Scientist: The target is bacterial 2-C-methyl-D-erythritol 2,4-cyclodiphosphate synthase.

Target sequence: MSDLRIGLGVDAHALEEGVPLVLGGVHIDHPRGLAGHSDGDVIAHALADALLGAAGLADIGALFPSDDERYRGADSLELLAEAYRRVREAGYELVNADCVLVGQQPKIALHREEMRRLLAAALGVEAGRVNVRATTTDRLGFTGRGEGLAAEAVALLRR

Starting binder sequence: MSVREQILEILREKYGVEESEISAFIVMPVVVDEEDALSVLIAYRGKFFHARIKDSGKMTLYYRGSREIRKAKNLDELVEALIEIARR

Here is the predicted structure of the unmutated complex.
Amino acid sequence: MSDLRIGLGVDAHALEEGVPLVLGGVHIDHPRGLAGHSDGDVIAHALADALLGAAGLADIGALFPSDDERYRGADSLELLAEAYRRVREAGYELVNADCVLVGQQPKIALHREEMRRLLAAALGVEAGRVNVRATTTDRLGFTGRGEGLAAEAVALLRR
Amino acid sequence: MSVREQILEILREKYGVEESEISAFIVMPVVVDEEDALSVLIAYRGKFFHARIKDSGKMTLYYRGSREIRKAKNLDELVEALIEIARR
Repeated sequence: MSDLRIGLGVDAHALEEGVPLVLGGVHIDHPRGLAGHSDGDVIAHALADALLGAAGLADIGALFPSDDERYRGADSLELLAEAYRRVREAGYELVNADCVLVGQQPKIALHREEMRRLLAAALGVEAGRVNVRATTTDRLGFTGRGEGLAAEAVALLRR
Repeated sequence: MSVREQILEILREKYGVEESEISAFIVMPVVVDEEDALSVLIAYRGKFFHARIKDSGKMTLYYRGSREIRKAKNLDELVEALIEIARR
């Protein structure tokens, strides 16, 4: 009998001048990047939280505290890989995941395939199990005003 | 010989790194600044290295953990930079 678990991850960061932008593992040439103690990759962070949530584990902030010297400046793909390693230790494996970037700019259509492959590689799964999409909203809210980017991810696990 | 095979050969012959020590190795075609290139992800010793190898021969290695960008003129230099960071 299949034991299925679903998890949701949500992350958002402010856009800041002079900070490199990393999304879905890809460095994107853009005048502003996402602020934070890591590389600010909201897509990777949302996906990690979806995986952890589906497994009933603590979120990324609890597992990788920003004040811990071991994680200062951490690569979000490394954090994602570690999150999934813990999910596997709990006895679960990924069925599939879907990630959505929410924001006006930058457009990521040309980067989607690279993002899918980098995220899947960090997890050690086939690229077909990870999807990445974007929505450019109607300029409503902080994402509509260009103040930041948000990401949502859903993960389905089985045991 | 593919870029993947060339990198693996340098890792093995110059640095004694076997393919089994590489936990992820992805090579995919991309376009960078209207130039054809290869996007390369290599995971070694828990670190993720992202490289861009342009058709022009220009190469960069990016390690986001330290936010380092290392330029290379050939695969030998690219792998040397990877190993230097990995040994820290």

Colleague: All structures and binding effects here are computed, and would need confirming by experiment.

Scientist: The binder's loop residue Arg64 lies against the target's Val22, Gly25 and Asp75, hydrogen-bonding to the Gly25 backbone and forming a salt bridge with Asp39. Is R64E worth pursuing?

Colleague: No, it's predicted to bind worse, with no reliable placement on the target. Glutamate would bring negative charge toward both aspartates, so repulsion is a likely cause.

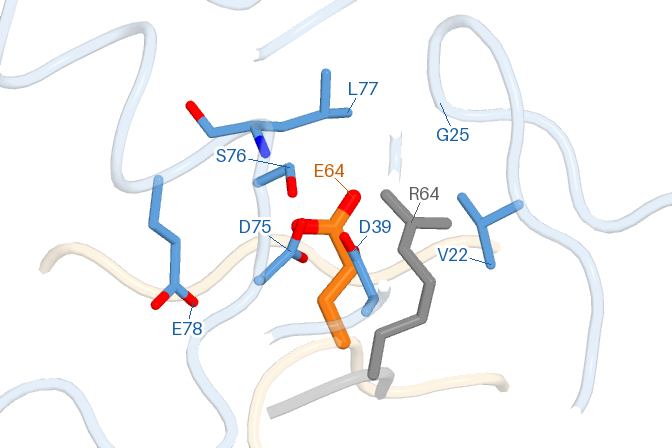
R64E, overlaid on the earlier pose near the target's Asp39 and Asp75, with the old side chain gray, the new one orange and target residues blue. In every panel, a dashed line is a polar contact in that particular model; the text goes by what most predictions agree on, which may be fewer bonds.

Scientist: The binder's Arg52 forms a salt bridge with the target's Glu114, and Arg67 hydrogen-bonds to the target's Ser38 backbone. Does R52E with R67K undermine the baseline?

Colleague: Yes, predicted binding weakens and the pose is uncertain. Glu52 could repel Glu114, though the swaps' effects can't be separated.

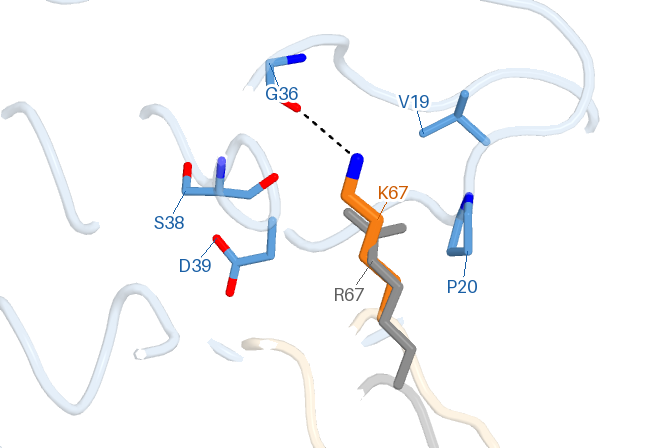
R67K near the target's Pro20, Ser38 and Asp39.

Scientist: On the binder's third strand, Phe48 nestles against the target's Leu77, Glu78, Ala81 and Ala122, with a backbone hydrogen bond to Glu78. Is F48N favourable?

Colleague: No, it's computed to be unfavourable, without a dependable pose. Small, polar asparagine probably covers this largely hydrophobic helical patch poorly.

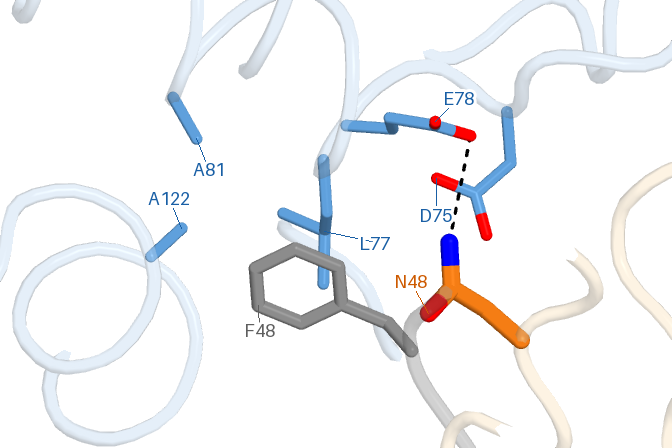
F48N near the target's Leu77, Glu78, Ala81 and Ala122.

Scientist: The binder's loop residue Gly46 just grazes the target's Glu78. True or false: G46A, with F48L at that same patch, would boost affinity.

Colleague: False; predicted affinity falls, and no convincing pose emerges. Leucine may cover less than the ring, or alanine may strain the loop.

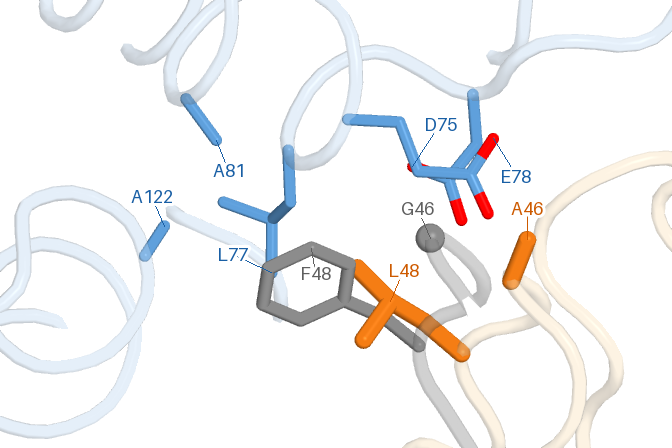
F48L and G46A near the target's Leu77, Glu78 and Ala81.

Scientist: Tyr63, on the binder's fourth strand, only brushes the target's Glu78. Is Y63E worth pursuing?

Colleague: No, it's expected to bind worse, and its placement is unclear. So faint a contact explains little, though a new acid near Glu78 may be repelled.

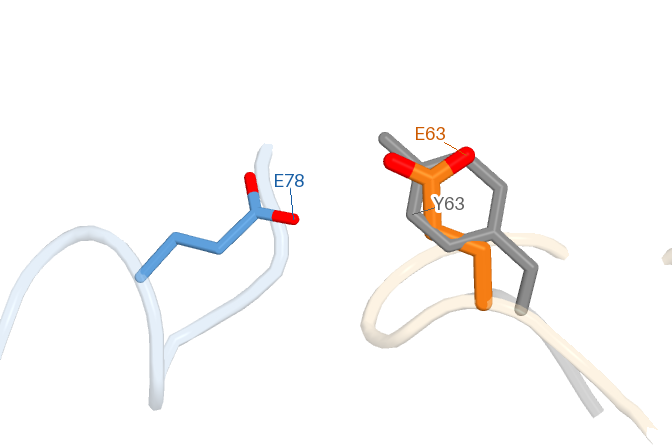
Y63E, overlaid on the earlier pose beside the target's Glu78.

Scientist: Does F48I, replacing the binder's ring against the target's Leu77 and Ala122, undermine the baseline?

Colleague: Yes, modelled binding drops, with no trustworthy pose. Isoleucine is hydrophobic and suits strands, which suggests that the ring's size or flat shape matters too.

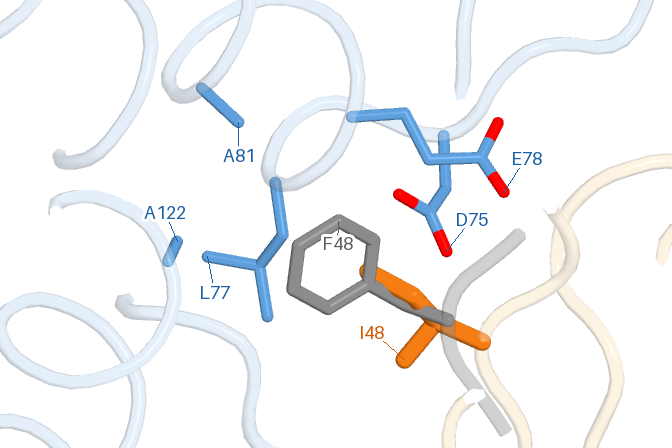
F48I near the target's Leu77, Ala81 and Ala122.

Scientist: Is R67D favourable, given that this arginine on the binder's fifth strand bonds to the target's Ser38 backbone?

Colleague: It's predicted to be about neutral, so the baseline stays. Asp67 loses that bond and merely skims the target's Pro20, while the binder's His50 gains contact with the target's Leu118. The bond seems dispensable here.

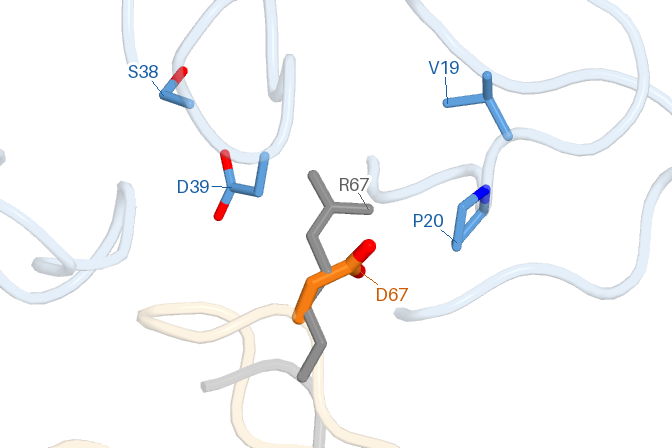
R67D near the target's Pro20, Ser38 and Asp39.

Scientist: Ala24, on the binder's first strand, lightly touches the target's Ala121. True or false: A24G would boost affinity.

Colleague: False; computed affinity goes down, and the pose is unresolved. The lost contact is minor, but glycine's flexibility could loosen the strand.

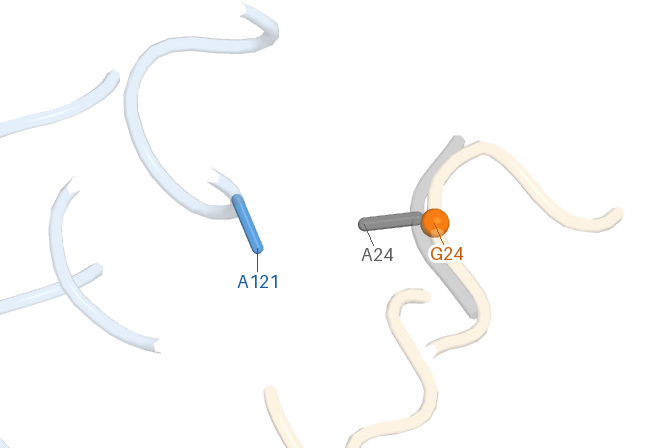
A24G beside the target's Ala121.

Scientist: Is F48K worth pursuing, where the binder's ring meets the target's Leu77 and Glu78?

Colleague: No, it's predicted to bind worse, with no reliable pose. Lysine might pair with Glu78, but like asparagine and isoleucine, it probably can't replace the ring's broad nonpolar face.

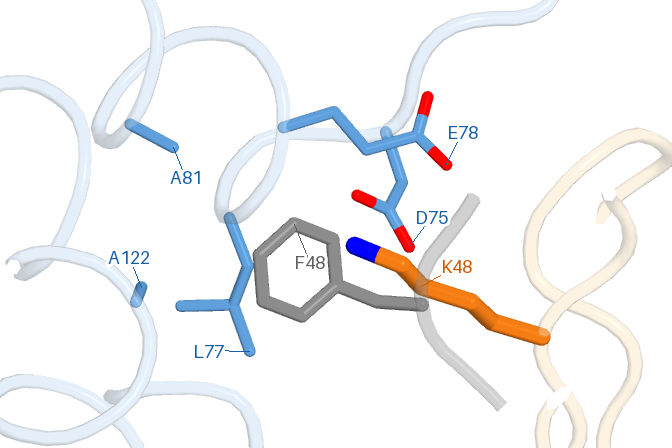
F48K near the target's Leu77, Glu78 and Ala122.

Scientist: Does R64S undermine the baseline, given the binder arginine's salt bridge to the target's Asp39 and its contacts with Val22, Gly25 and Asp75?

Colleague: No, it builds on it: predicted binding is far better, and this becomes the baseline. Ser64 sits against Asp39 and hydrogen-bonds to both aspartates. The binder's Met28 and His50 gain contact with the target's Glu113 and Leu118 respectively, while Phe48 loses its backbone bond. A small hydroxyl side chain may let the surfaces settle together better than arginine does, without glutamate's repelling charge.

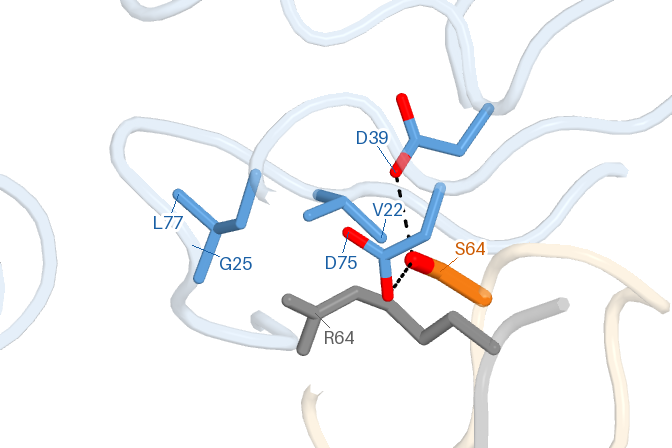
R64S near the target's Asp39 and Asp75.

Scientist: Ser39, on the binder's second strand, rests against the target's Glu114 and hydrogen-bonds to it. Is S39N favourable?

Colleague: No, it's strongly unfavourable in the predictions, and the pose becomes uncertain. Asparagine can donate hydrogen bonds too, but may be too bulky here.

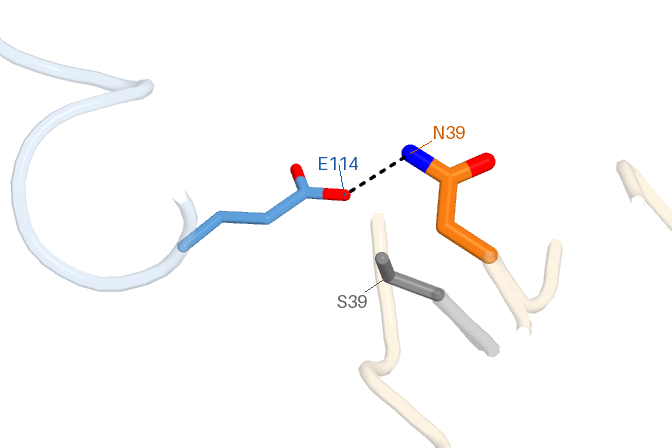
S39N beside the target's Glu114.

Scientist: The binder's Tyr62 leans on the target's His27, and Ser64 bonds to the target's Asp39 and Asp75. True or false: Y62F with S64N would boost affinity.

Colleague: False; expected affinity falls sharply. Phe62 still meets His27. Asn64 bonds instead to the target's backbone at Gly73 and Asp75, and the binder's Gly65 backbone also bonds to Asp75. Losing the Asp39 link may be costly, but Tyr62's missing hydroxyl could also matter.

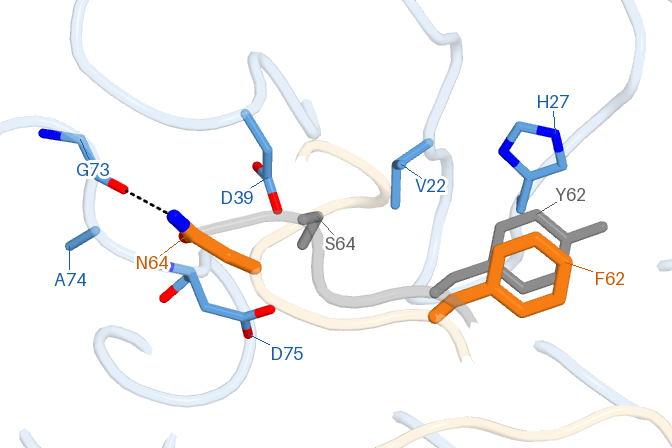
S64N and Y62F near the target's His27, Asp39, Gly73 and Asp75.

Scientist: The binder's Ile26 touches the target's Ala121, and Arg52 has its salt bridge to the target's Glu114. Is I26V with R52Y worth pursuing?

Colleague: Yes, it's predicted to bind better, and both swaps join the baseline. Val26 shifts to the target's Leu118, while Tyr52 both lies against Glu114 and hydrogen-bonds to it. The binder's Ala24, Leu41 and His50 gain contacts with the target's Ala121, Leu77 and His27 respectively, though Ser64 loses its Asp75 bond. The sheet may fit more snugly, but neither swap can be credited alone.

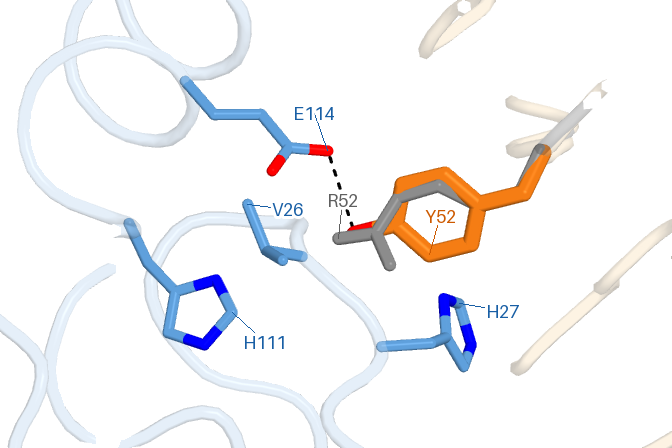
R52Y near the target's His27, His111 and Glu114.

Scientist: The binder's Arg67 still bonds to the target's Ser38 backbone. Does R67H undermine the baseline?

Colleague: Yes, computed binding is worse. His67 trades that bond for contact with the target's Pro20 and Asp39, and the binder's Tyr63 meets the target's Asp75. Aspartate lost the same bond harmlessly on an earlier baseline, so the contacts don't readily explain this.

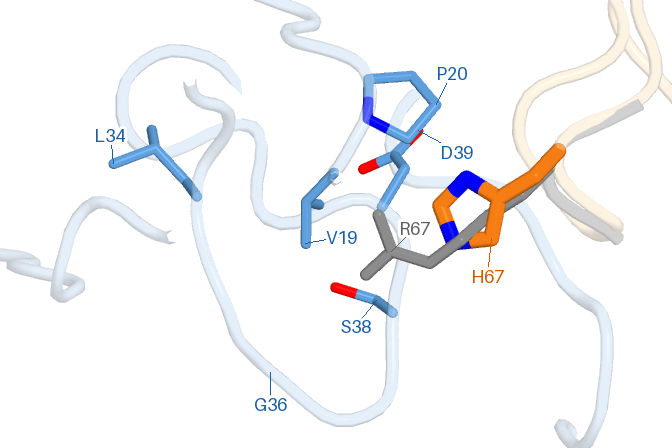
R67H near the target's Pro20, Ser38 and Asp39.

Scientist: The binder's Val26 touches the target's Leu118, and Phe48 covers the patch around the target's Ala81. Is V26Y with F48M favourable?

Colleague: No, predicted binding is much worse. Tyr26 moves to the target's Ala121. Met48 keeps the target's Leu77, Glu78 and Ala122 and regains the backbone bond, but misses Ala81. Despite new contacts elsewhere, the binder's Ala24, Met28 and Ser39 stop packing against the target's Ala121, Glu113 and Glu114 respectively. Tyrosine's bulk, the lost phenylalanine ring, or both may shift the sheet.

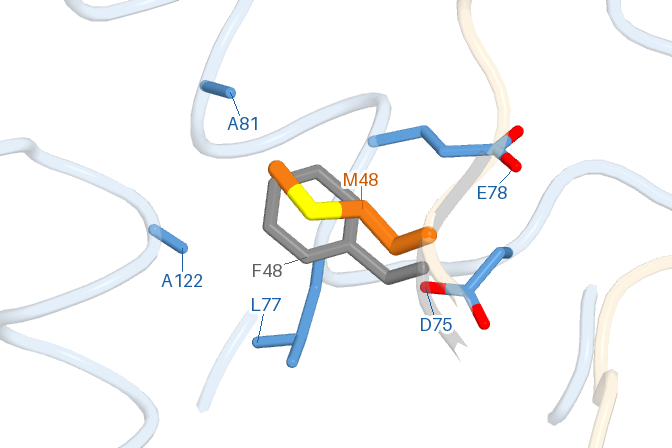
F48M near the target's Leu77, Glu78, Ala81 and Ala122.

Scientist: Lys54, on the binder's third strand, has no consistent contact with the target. True or false: K54Y would boost affinity.

Colleague: True, predicted affinity rises, and this mutant becomes the baseline. Tyr54 makes no lasting contact either, so the interface doesn't explain it. Tyrosine favours strands and might steady the sheet.

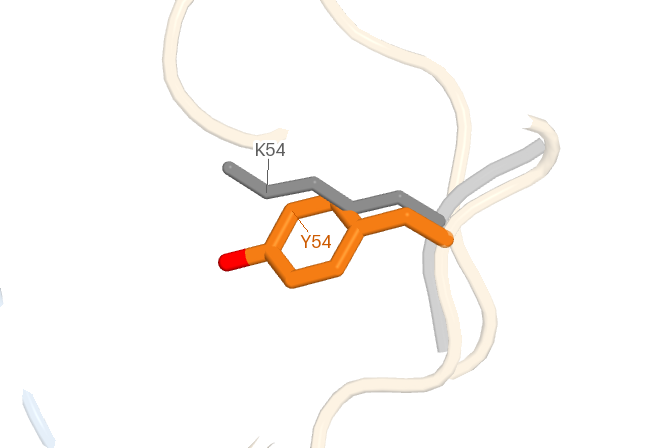
K54Y, with no target residue close enough to be drawn.

Scientist: The binder's His50 lies against the target's Val26 and His27, hydrogen-bonding to Glu114 and to His27's side chain and backbone. Ser64 bonds to the target's Asp39. Is H50Y with S64Y worth pursuing?

Colleague: No, it's expected to bind far worse, with no credible pose. Tyrosine can't reproduce histidine's bonding geometry and could crowd serine's spot, so either swap may be responsible.

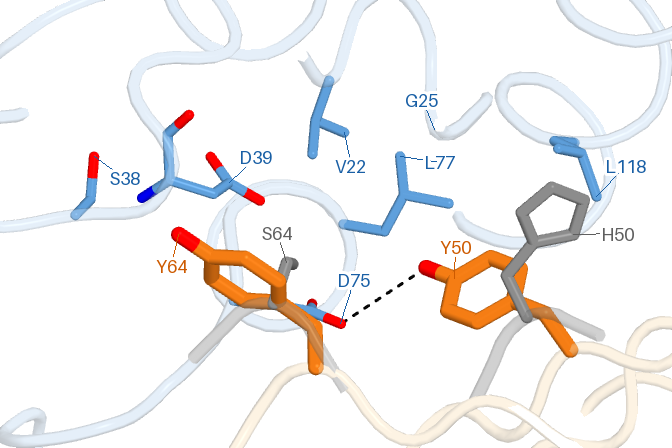
H50Y and S64Y near the target's Gly25, Asp39, Asp75 and Leu118.

Scientist: Which design comes out best overall?

Colleague: The one carrying I26V, R52Y, K54Y and R64S. It's predicted to bind far better than the start, with a confidently modelled interface.

Its sequence: MSVREQILEILREKYGVEESEISAFVVMPVVVDEEDALSVLIAYRGKFFHAYIYDSGKMTLYYSGSREIRKAKNLDELVEALIEIARR

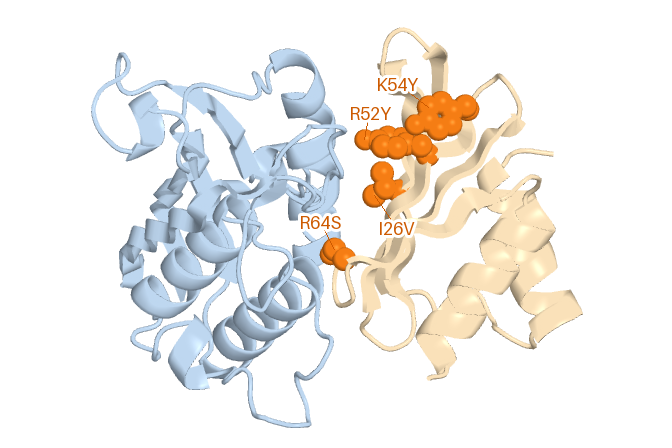
The final complex, with the target pale blue, the binder pale orange and side chains that differ from the start as orange spheres.

Scientist: So what does this target want from a binder?

Colleague: The predictions favour a sheet that lays nonpolar side chains on its helices: Phe48 on the target's Leu77, Glu78, Ala81 and Ala122, Leu41 on Leu77 and Leu118, Val26 on Leu118, and Ala24 on Ala121. Every mutant replacing Phe48 fares worse.

They also favour uncharged hydrogen-bond donors facing the target's acids. The binder's Ser39, His50 and Tyr52 converge on Glu114, with Met28 and Val30 alongside, and His50 and Tyr62 engage the target's His27. Small Ser64, facing the target's Asp39, gives the largest predicted gain. Tyr54 seems to help indirectly.

They disfavour acids at binder positions 63 and 64, glycine at 24, asparagine at 39 and histidine at 67. An acid at 52 and larger replacements for Val26, His50 or Ser64 also look risky, although those appear only in paired swaps.